# Shaping a nanobody interface on a MerR family regulator

The target was a MerR family transcriptional regulator from Pseudomonadota, possibly a single domain of the protein. The site was a largely helical surface, with a nonpolar patch bordered by acidic residues and loops. The binder was a 118-residue nanobody.

Target sequence: MNTTNRTVTPCVVVEEEVQFTLVELSRVCRTDVDQLVTLVMEGVLTPSGEAPERWRFGGATLRRARVALRLSRDLELNAASTALVLDLLDEIDALRSRLRCLGSD

Starting nanobody: QVKLEESGGGLVQAGGSLRLSCAASGRSISDDDMGWFRQTPGKERELVAAIFGPAGGTHYADSVKGRFTISRDNAKSTVYLQMNSLKPEDTAVYYCAAYDPARRKKYWGPGTQVTVSS

Structure prediction before any mutation:
């Protein structure tokens, strides 16, 4: 019997290795670079790279940046509160992904 | 704990220069992200310049690029903002800021007034 005849639904959600430069992220988020640099300085975003011209932001960072900008502008949350909300949202996404994998198995 | 205190503000004519200092006490700032922000009445604080981590990568707002230089002296636990070719539009209260990643908290200095007369 072919135990793999049914296409095994990938349970591992592999985020594609999409990398944004600072400028690219600012375009996609429709915000100025200075606001994104402020988010990095506040610890809300954590790029790789040791200097702004070499920063790379992962693909999940796009959603994080958009939510951070909204929380900062619309709710006037401080950096600590913004980071906490974002960490909670990330955990919710992770739990939902695990539930989808359990449902497939 | 980080305590920040700015100095070096004042009145200057357009085209002149000032150097702001931000002395940090309480712990080493050599690994911190630090920066200068400014605020005019009725407007939000805006980023002016930042210096990142021990590598010292820098970022400048477009409005000050080429005129302002941020630097750090780790031996003195001090961050500087050299402001050249000052314009009346640079008039603001300038604030030093530091980010403490362990507490996820941004610290501000009390600010120093810079006034550029035309």
């Amino acid at each position: 019997m072919n135990t793999t005849n049914r296409t095994v639904t990938p349970c591992v959600v592999v985020e594609e290795e999409v990398q944004f430069t600072l400028v690219e992220l600012s375009r996609v988020c429709r915000t100025d670079v200075d606001q994104l640099v402020t988010l990095v300085m506040e610890g809300v975003l954590t790029p790789s790279g040791e200097a702004p011209e070499r920063w790379r932001f992962g693909g999940a960072t796009l959603r994080r940046a958009r939510v951070a900008l909204r929380l900062s502008r619309d709710l006037e949350l401080n950096a600590a509160s913004t980071a906490l909300v974002l960490d909670l949202l990330d955990e919710i996404d992770a739990l939902r992904s695990r539930l989808r994998c359990l449902g497939s198995d | 704990q980080v305590k920040l205190e700015e100095s070096g503000g004042g009145l200057v004519q357009a085209g002149g220069s000032l150097r702001l200092s931000c002395a940090a006490s309480g712990r080493s700032i050599s690994d911190d992200d630090m920066g200068w922000f400014r605020q005019t009445p009725g407007k939000e604080r805006e980023l002016v310049a930042a210096i990142f981590g021990p590598a010292g990568g820098t970022h400048y707002a477009d409005s000050v690029k080429g005129r302002f230089t941020i630097s750090r002296d780790n031996a003195k636990s001090t961050v500087y903002l050299q402001m050249n070719s000052l314009k009346p539009e640079d008039t603001a209260v300038y604030y030093c800021a530091a980010y403490d990643p362990a507490r996820r908290k941004k610290y501000w200095g009390p600010g120093t007034q810079v006034t550029v007369s035309s």

Numbering is sequential along each chain and follows no antibody scheme. All structures and binding effects described here were computed, not measured.

The target's V37, V40, M41, P52 and W55 formed the patch, with D34, E42 and D87 around it. The nanobody approached with all three CDR loops and the framework residues F37 and L47. Each candidate carried replacements in the nanobody and was compared with the current lead, initially the starting design.

## Candidate 1

The replacements were T58->V + Y99->W + R104->K. In CDR2, T58 grazed target P52. In CDR3, Y99 lay against target M41, E42 and G43, hydrogen bonding to the E42 backbone, while R104 formed a salt bridge with target D87.

The predicted effect was neutral, and the lead stayed. W99 lost the hydrogen bond but kept the packing and reached target A79. V58 and K104 barely met the target. Another large ring at 99 seemed acceptable.

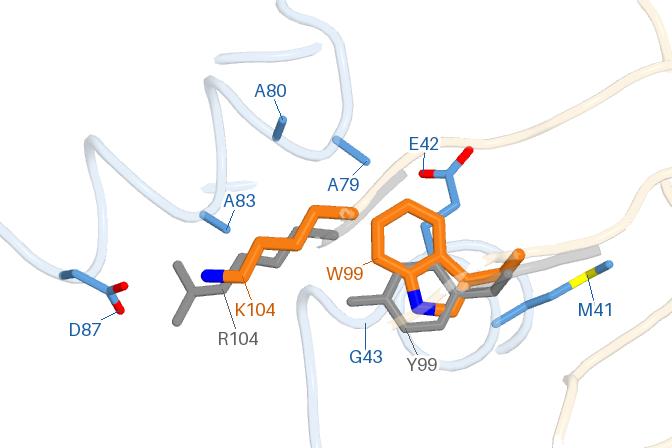
Y99->W and R104->K near target M41, E42, G43 and D87, with old side chains gray, new ones orange and target residues blue. In every panel, a dashed line is a polar contact in that particular model; the discussion ignores those that don't recur across predictions.

## Candidate 2

Next came M34->T + Y99->M + R104->Y. M34 in CDR1 only brushed target M41, Y99 covered target M41 through G43, and R104 paired with target D87.

The predicted effect was negative. M99 packed only on target E42, and Y104 found no stable partner. Binder A50 gained contact with target M41, while L47 left target D34. A flexible methionine may have covered this surface less well than a ring.

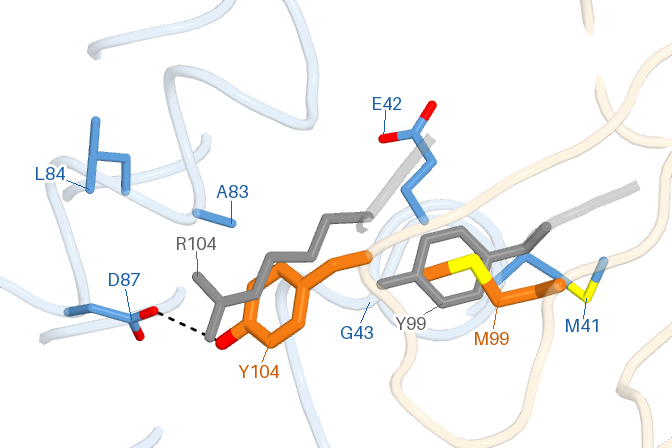
Y99->M and R104->Y beside target M41, E42, G43 and D87.

## Candidate 3

G35->L added a branched side chain in CDR1, where glycine had barely reached target M41.

This had a strongly negative predicted effect, and no reliable complex emerged. Leucine probably filled space that M41 needed, since a glycine can help form a pocket simply by lacking a side chain.

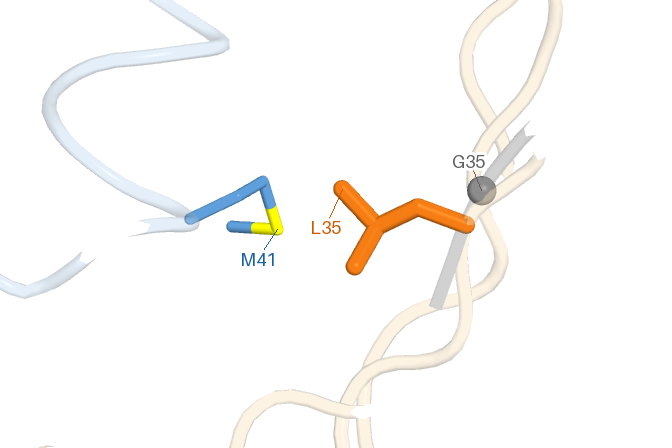
G35->L next to target M41.

## Candidate 4

D33->E + M34->Q changed neighboring CDR1 residues. D33 rested on target M41, which M34 only skimmed.

The predicted effect was positive, and this pair became the current lead. E33 still packed on M41 and Q34 remained marginal, so the contacts did not explain the gain, and neither replacement could be credited alone.

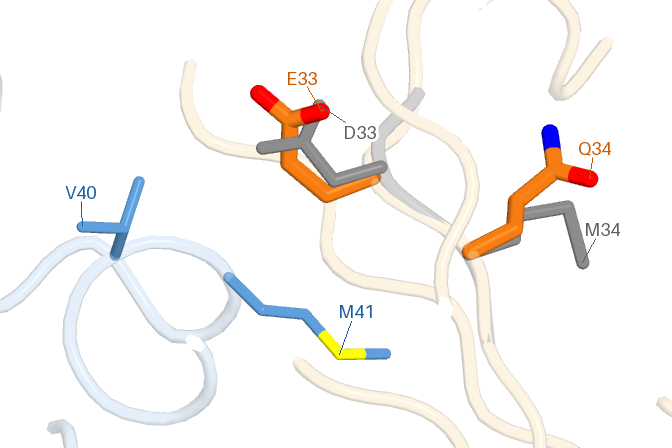
D33->E and M34->Q near target V40 and M41.

## Candidate 5

E33->N exchanged the acid lying against target M41 for a shorter, neutral amide.

With a positive predicted effect, this candidate took over as the current lead. N33 kept the packing and added hydrogen bonds to the backbone of target V40 and M41. An amide can donate hydrogen bonds to backbone carbonyls, which a carboxylate cannot, and this probably accounted for the improvement.

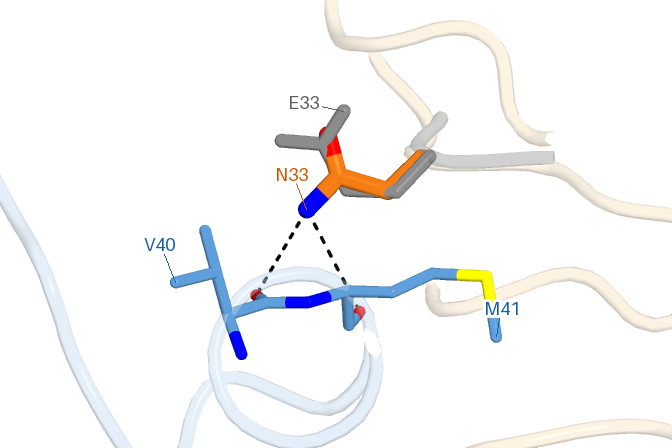
E33->N beside target V40 and M41.

## Candidate 6

In F52->Y + R104->M, the CDR2 phenylalanine had spanned target V37, V40, M41, P52 and W55, and the arginine had bridged to target D87.

The predicted effect was strongly negative. Yet Y52 retained that packing and hydrogen bonded to the backbone of target V37, while M104 traded the salt bridge for packing on target A79 and A80. The contacts hardly explained so large a loss, though burying a hydroxyl in a nonpolar patch may have been costly.

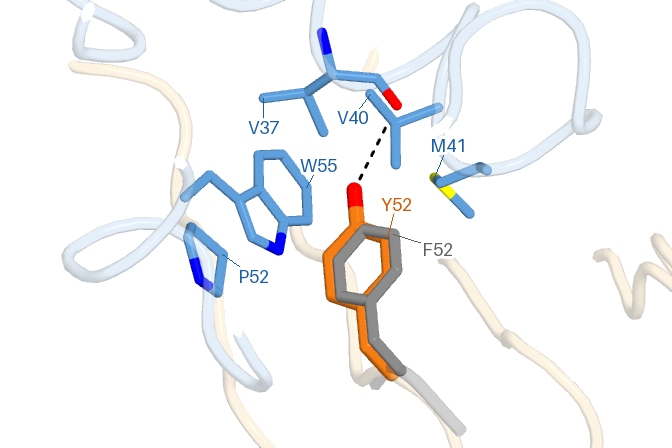
F52->Y among target V37, V40, M41, P52 and W55.

## Candidate 7

This candidate carried N33->Q + Y99->H + R104->K. N33 bonded to the target backbone at V40 and M41, Y99 covered target M41 through G43, and R104 met target D87.

Together they had a negative predicted effect. Q33 lost the hydrogen bonds, H99 packed only on target M41, and K104 made no lasting contact. Binder K106 gained a bond to the target's E42 backbone, but L47 and F52 each lost some packing. Glutamine may have been too long to position its amide as asparagine did.

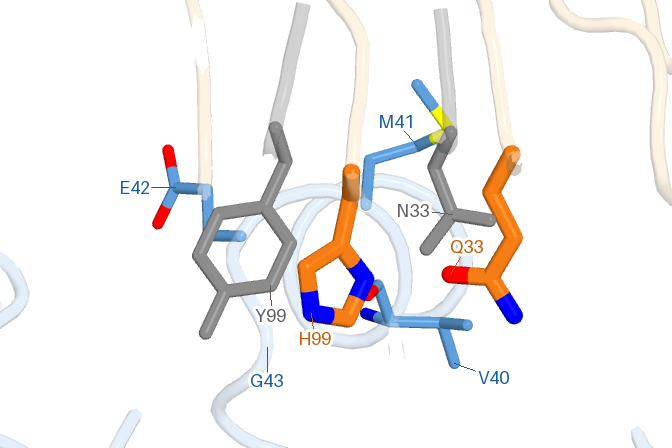
N33->Q and Y99->H near target V40, M41, E42 and G43.

## Candidate 8

G35->L + A50->M enlarged two small residues, in CDR1 and CDR2, that each lightly touched target M41.

The predicted effect was heavily negative, with no dependable binding pose. Leucine at 35 had done the same alone, so the result said little about methionine at 50.

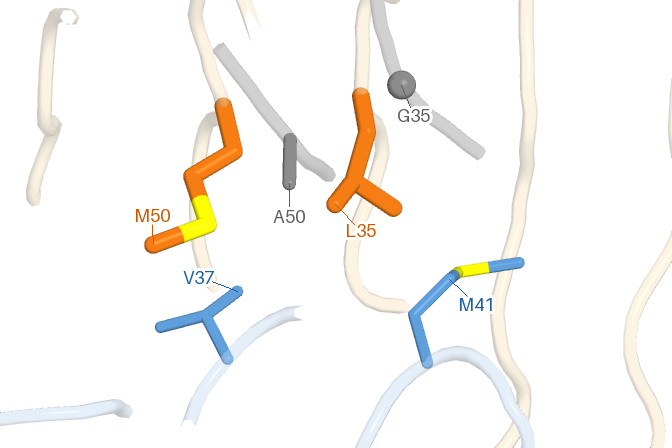
G35->L and A50->M beside target V37 and M41.

## Candidate 9

N33->G + F52->G removed the amide that bonded to the target's V40 and M41 backbone and the ring that covered its nonpolar patch.

A large negative effect was predicted, and the complex could not be placed with confidence. Losing both hydrogen bonds and nonpolar packing was the likely cause, although extra loop flexibility may have contributed.

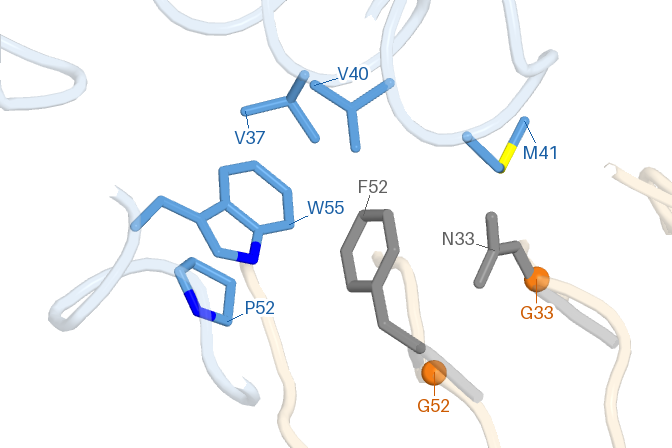
N33->G and F52->G overlaid on the lead's pose, near target V37, V40, M41, P52 and W55.

## Candidate 10

Q34->N + A55->S + Y99->R touched all three loops. Q34 grazed target M41, A55 packed on target E50, and Y99 lay across target M41 through G43.

The predicted effect came out negative. N34 stayed peripheral, and S55 hydrogen bonded to the backbone of target E50. R99 packed on target M41 and E42 but lost G43 and formed no salt bridge, suggesting that shape mattered more there than opposite charge.

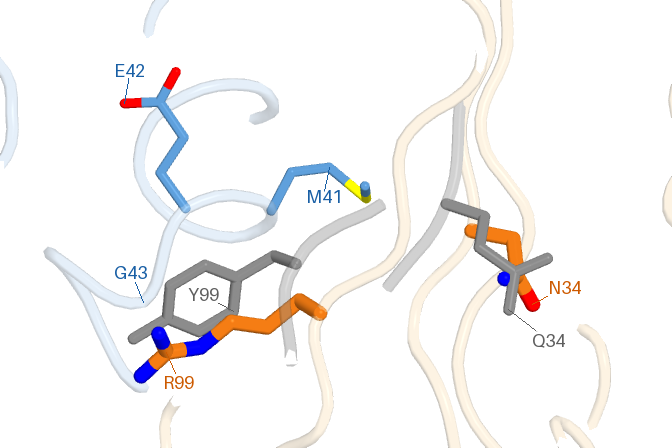
Q34->N and Y99->R near target M41, E42 and G43.

## Candidate 11

A50->S + F52->Y added two hydroxyls to CDR2. A50 had skimmed target M41, and F52 had covered the nonpolar patch.

Their predicted effect was negative. S50 made only faint contacts, and Y52 no longer packed on target V37. Binder A97 gained target M41, but Y99 lost it and L47 lost target D34. Tyrosine at 52 had now appeared in two unfavorable candidates, consistent with a dislike of polar groups there, though it was never tested alone.

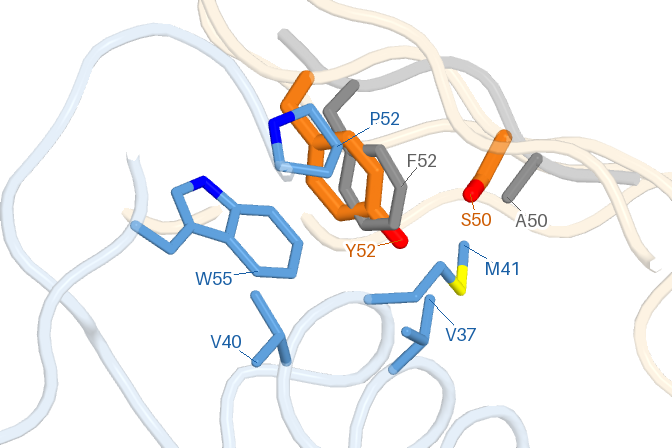
A50->S and F52->Y near target V37, V40, M41, P52 and W55.

## Candidate 12

G35->R + A50->G enlarged one residue and shrank another, both at the edge of target M41.

The predicted effect was sharply negative. R35 packed on target M41 and E42 and formed a salt bridge with E42. However, binder N33 lost its bond to M41, and binder F37 lost target T38 and M41. Bulk at 35 again seemed to disturb the fit, at a cost the salt bridge could not repay.

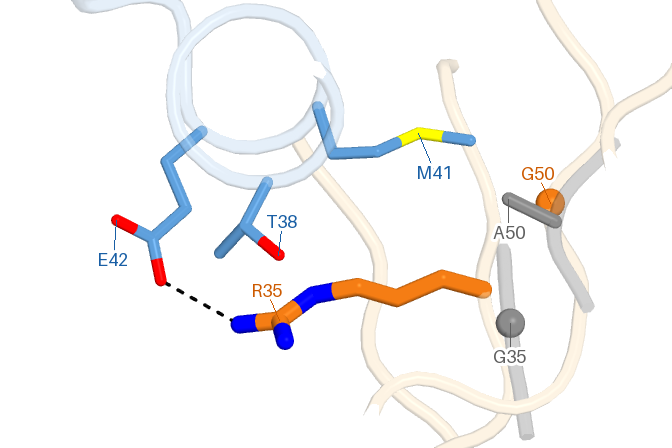
G35->R and A50->G beside target T38, M41 and E42.

## Candidate 13

R104->S shortened the side chain that formed the salt bridge with target D87.

The predicted effect was essentially nil, and the lead was retained. S104 had no consistent target contact. Binder N33 also lost its bond to target M41, Y99 its packing there, and K106 its salt bridge with target E42. The contacts did not explain this tolerance, but the D87 pairing appeared dispensable.

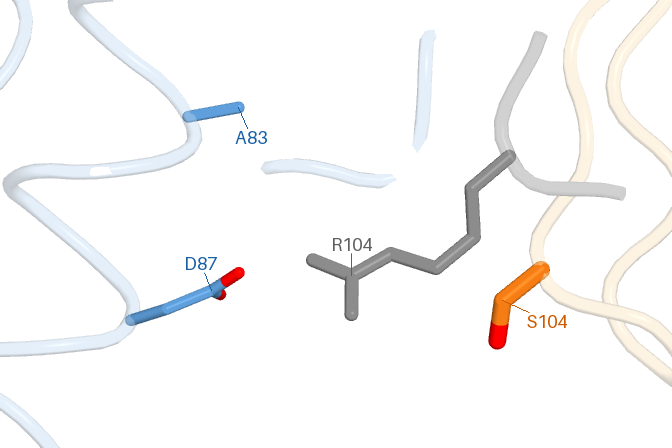
R104->S near target A83 and D87.

## Candidate 14

Y99->E put an acid in place of the ring covering target M41, E42 and G43.

Here the predicted effect was negative. E99 kept M41 and E42 but lost G43, while binder R104 packed on target A83 and neared the like-charged target R64. This isolated replacement supported a preference for a broad ring at 99, and a carboxylate beside target E42 was probably an added burden.

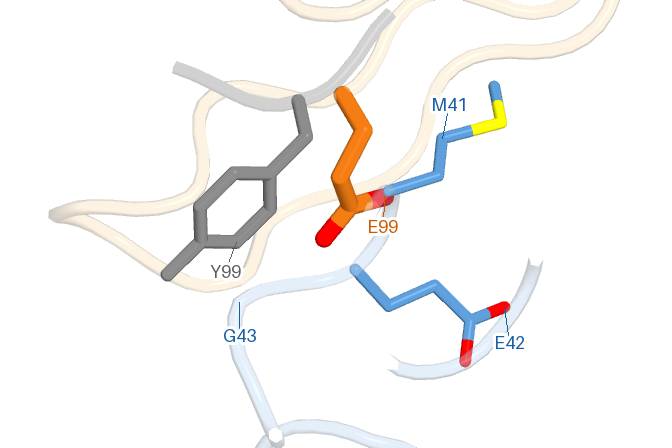
Y99->E against target M41, E42 and G43.

## Candidate 15

The replacements were F52->R + A97->I + Y99->R. F52 occupied the nonpolar patch, A97 in CDR3 just reached target M41, and Y99 covered target M41 through G43.

The predicted effect was strongly negative, leaving no trustworthy pose. A charge in the patch, crowding near M41 and the missing ring at 99 could each have contributed.

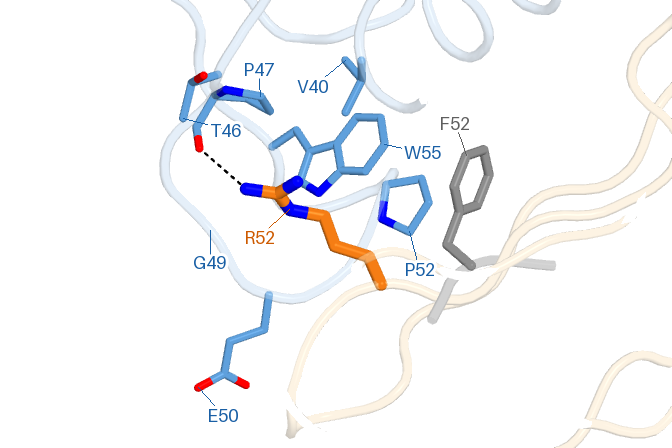
F52->R near target V40, E50, P52 and W55.

## Candidate 16

H59->L + Y99->E altered both flanks of the interface. H59 in CDR2 hydrogen bonded to target D34 and packed on target V37 and P52, while Y99 lay over target M41 through G43.

The negative predicted effect was large, and no convincing complex formed. Glutamate at 99 had been less damaging alone, which implicated the loss of H59. Leucine's side chain could not supply the hydrogen bond to D34.

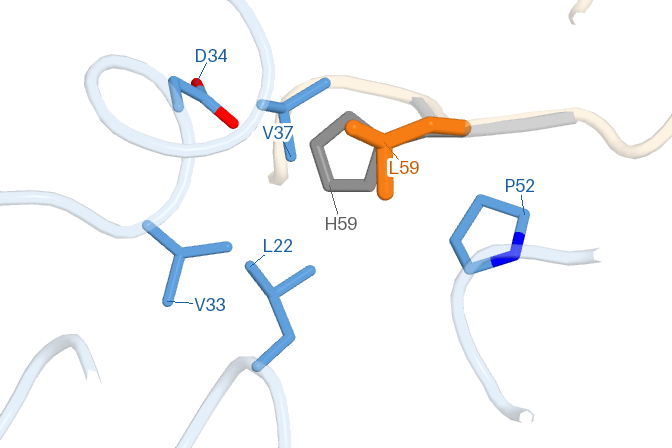
H59->L overlaid on the lead's pose, near target V33, D34, V37 and P52.

## Candidate 17

N33->V + F52->H replaced the amide bonded to the target's V40 and M41 backbone and the ring on its nonpolar patch.

The predicted effect proved severely negative, with the pose left uncertain. Both replacements plausibly mismatched their surroundings: valine had no side-chain hydrogen bond donor, and histidine brought polarity to a greasy surface.

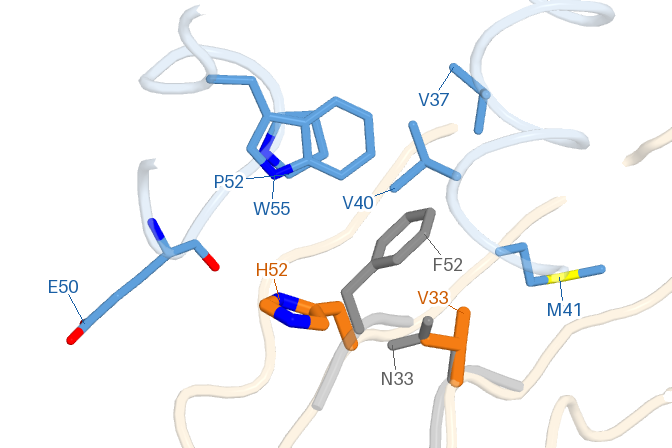
N33->V and F52->H overlaid on the lead's pose, near target V37, V40, M41, P52 and W55.

## Candidate 18

This candidate combined F52->I + Y99->F + K106->R. F52 covered the nonpolar patch, Y99 lay on target M41 through G43, and K106 in CDR3 packed and formed a salt bridge with target E42.

The predicted effect was positive, making this the current lead. I52 packed on target V40, M41 and W55, and F99 on target E42 and G43. R106 gave up the salt bridge, bonded to the E42 backbone and reached target A79 and A80, while binder A97 gained packing on target M41. Keeping 52 nonpolar and 99 aromatic may have preserved the fit as arginine extended it, but their contributions were not separated.

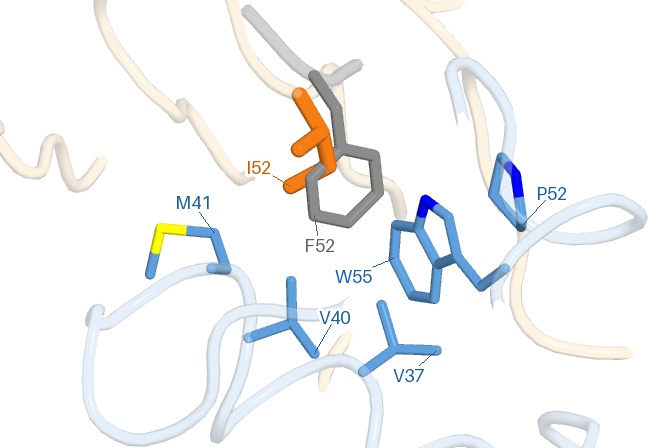
F52->I among target V37, V40, M41, P52 and W55.

## What the target wants from a binder

Candidate 18 was the best design, carrying D33->N + M34->Q + F52->I + Y99->F + K106->R relative to the start. Its predicted binding was far better than the starting nanobody's, and its interface was modelled with confidence.

Final nanobody: QVKLEESGGGLVQAGGSLRLSCAASGRSISDDNQGWFRQTPGKERELVAAIIGPAGGTHYADSVKGRFTISRDNAKSTVYLQMNSLKPEDTAVYYCAAFDPARRKRYWGPGTQVTVSS

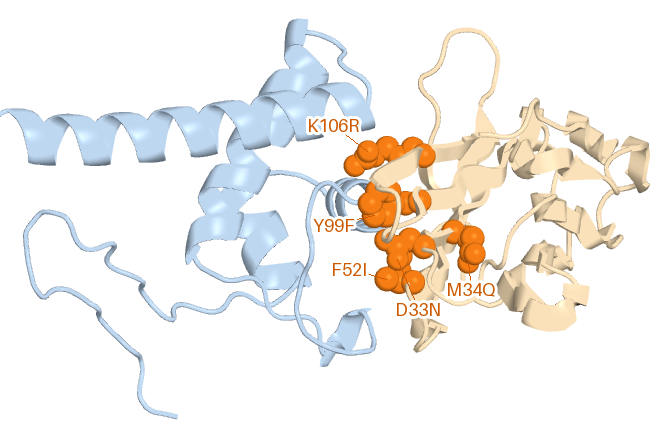
The final complex, with the target pale blue, the nanobody pale orange and side chains that differ from the start as orange spheres.

The predictions favored a binder built around target M41, with glycine at binder position 35 leaving room and asparagine at 33 bonding to the target backbone. They favored a nonpolar residue at 52, isoleucine or phenylalanine, and a large aromatic ring at 99 that reached target G43. Histidine at 59 appeared valuable against target D34, and arginine at 106 suited the E42 backbone and nearby alanines. Framework F37 and L47 supplied packing but were never varied.

The things to avoid were bulk at 35, an acid at 99 and, on evidence from combined replacements, polar residues or glycine at 52. Salt bridges were a poor guide to predicted binding: the one at 104 could be removed with little effect, and a new one at 35 did not make up for a disturbed fit around target M41.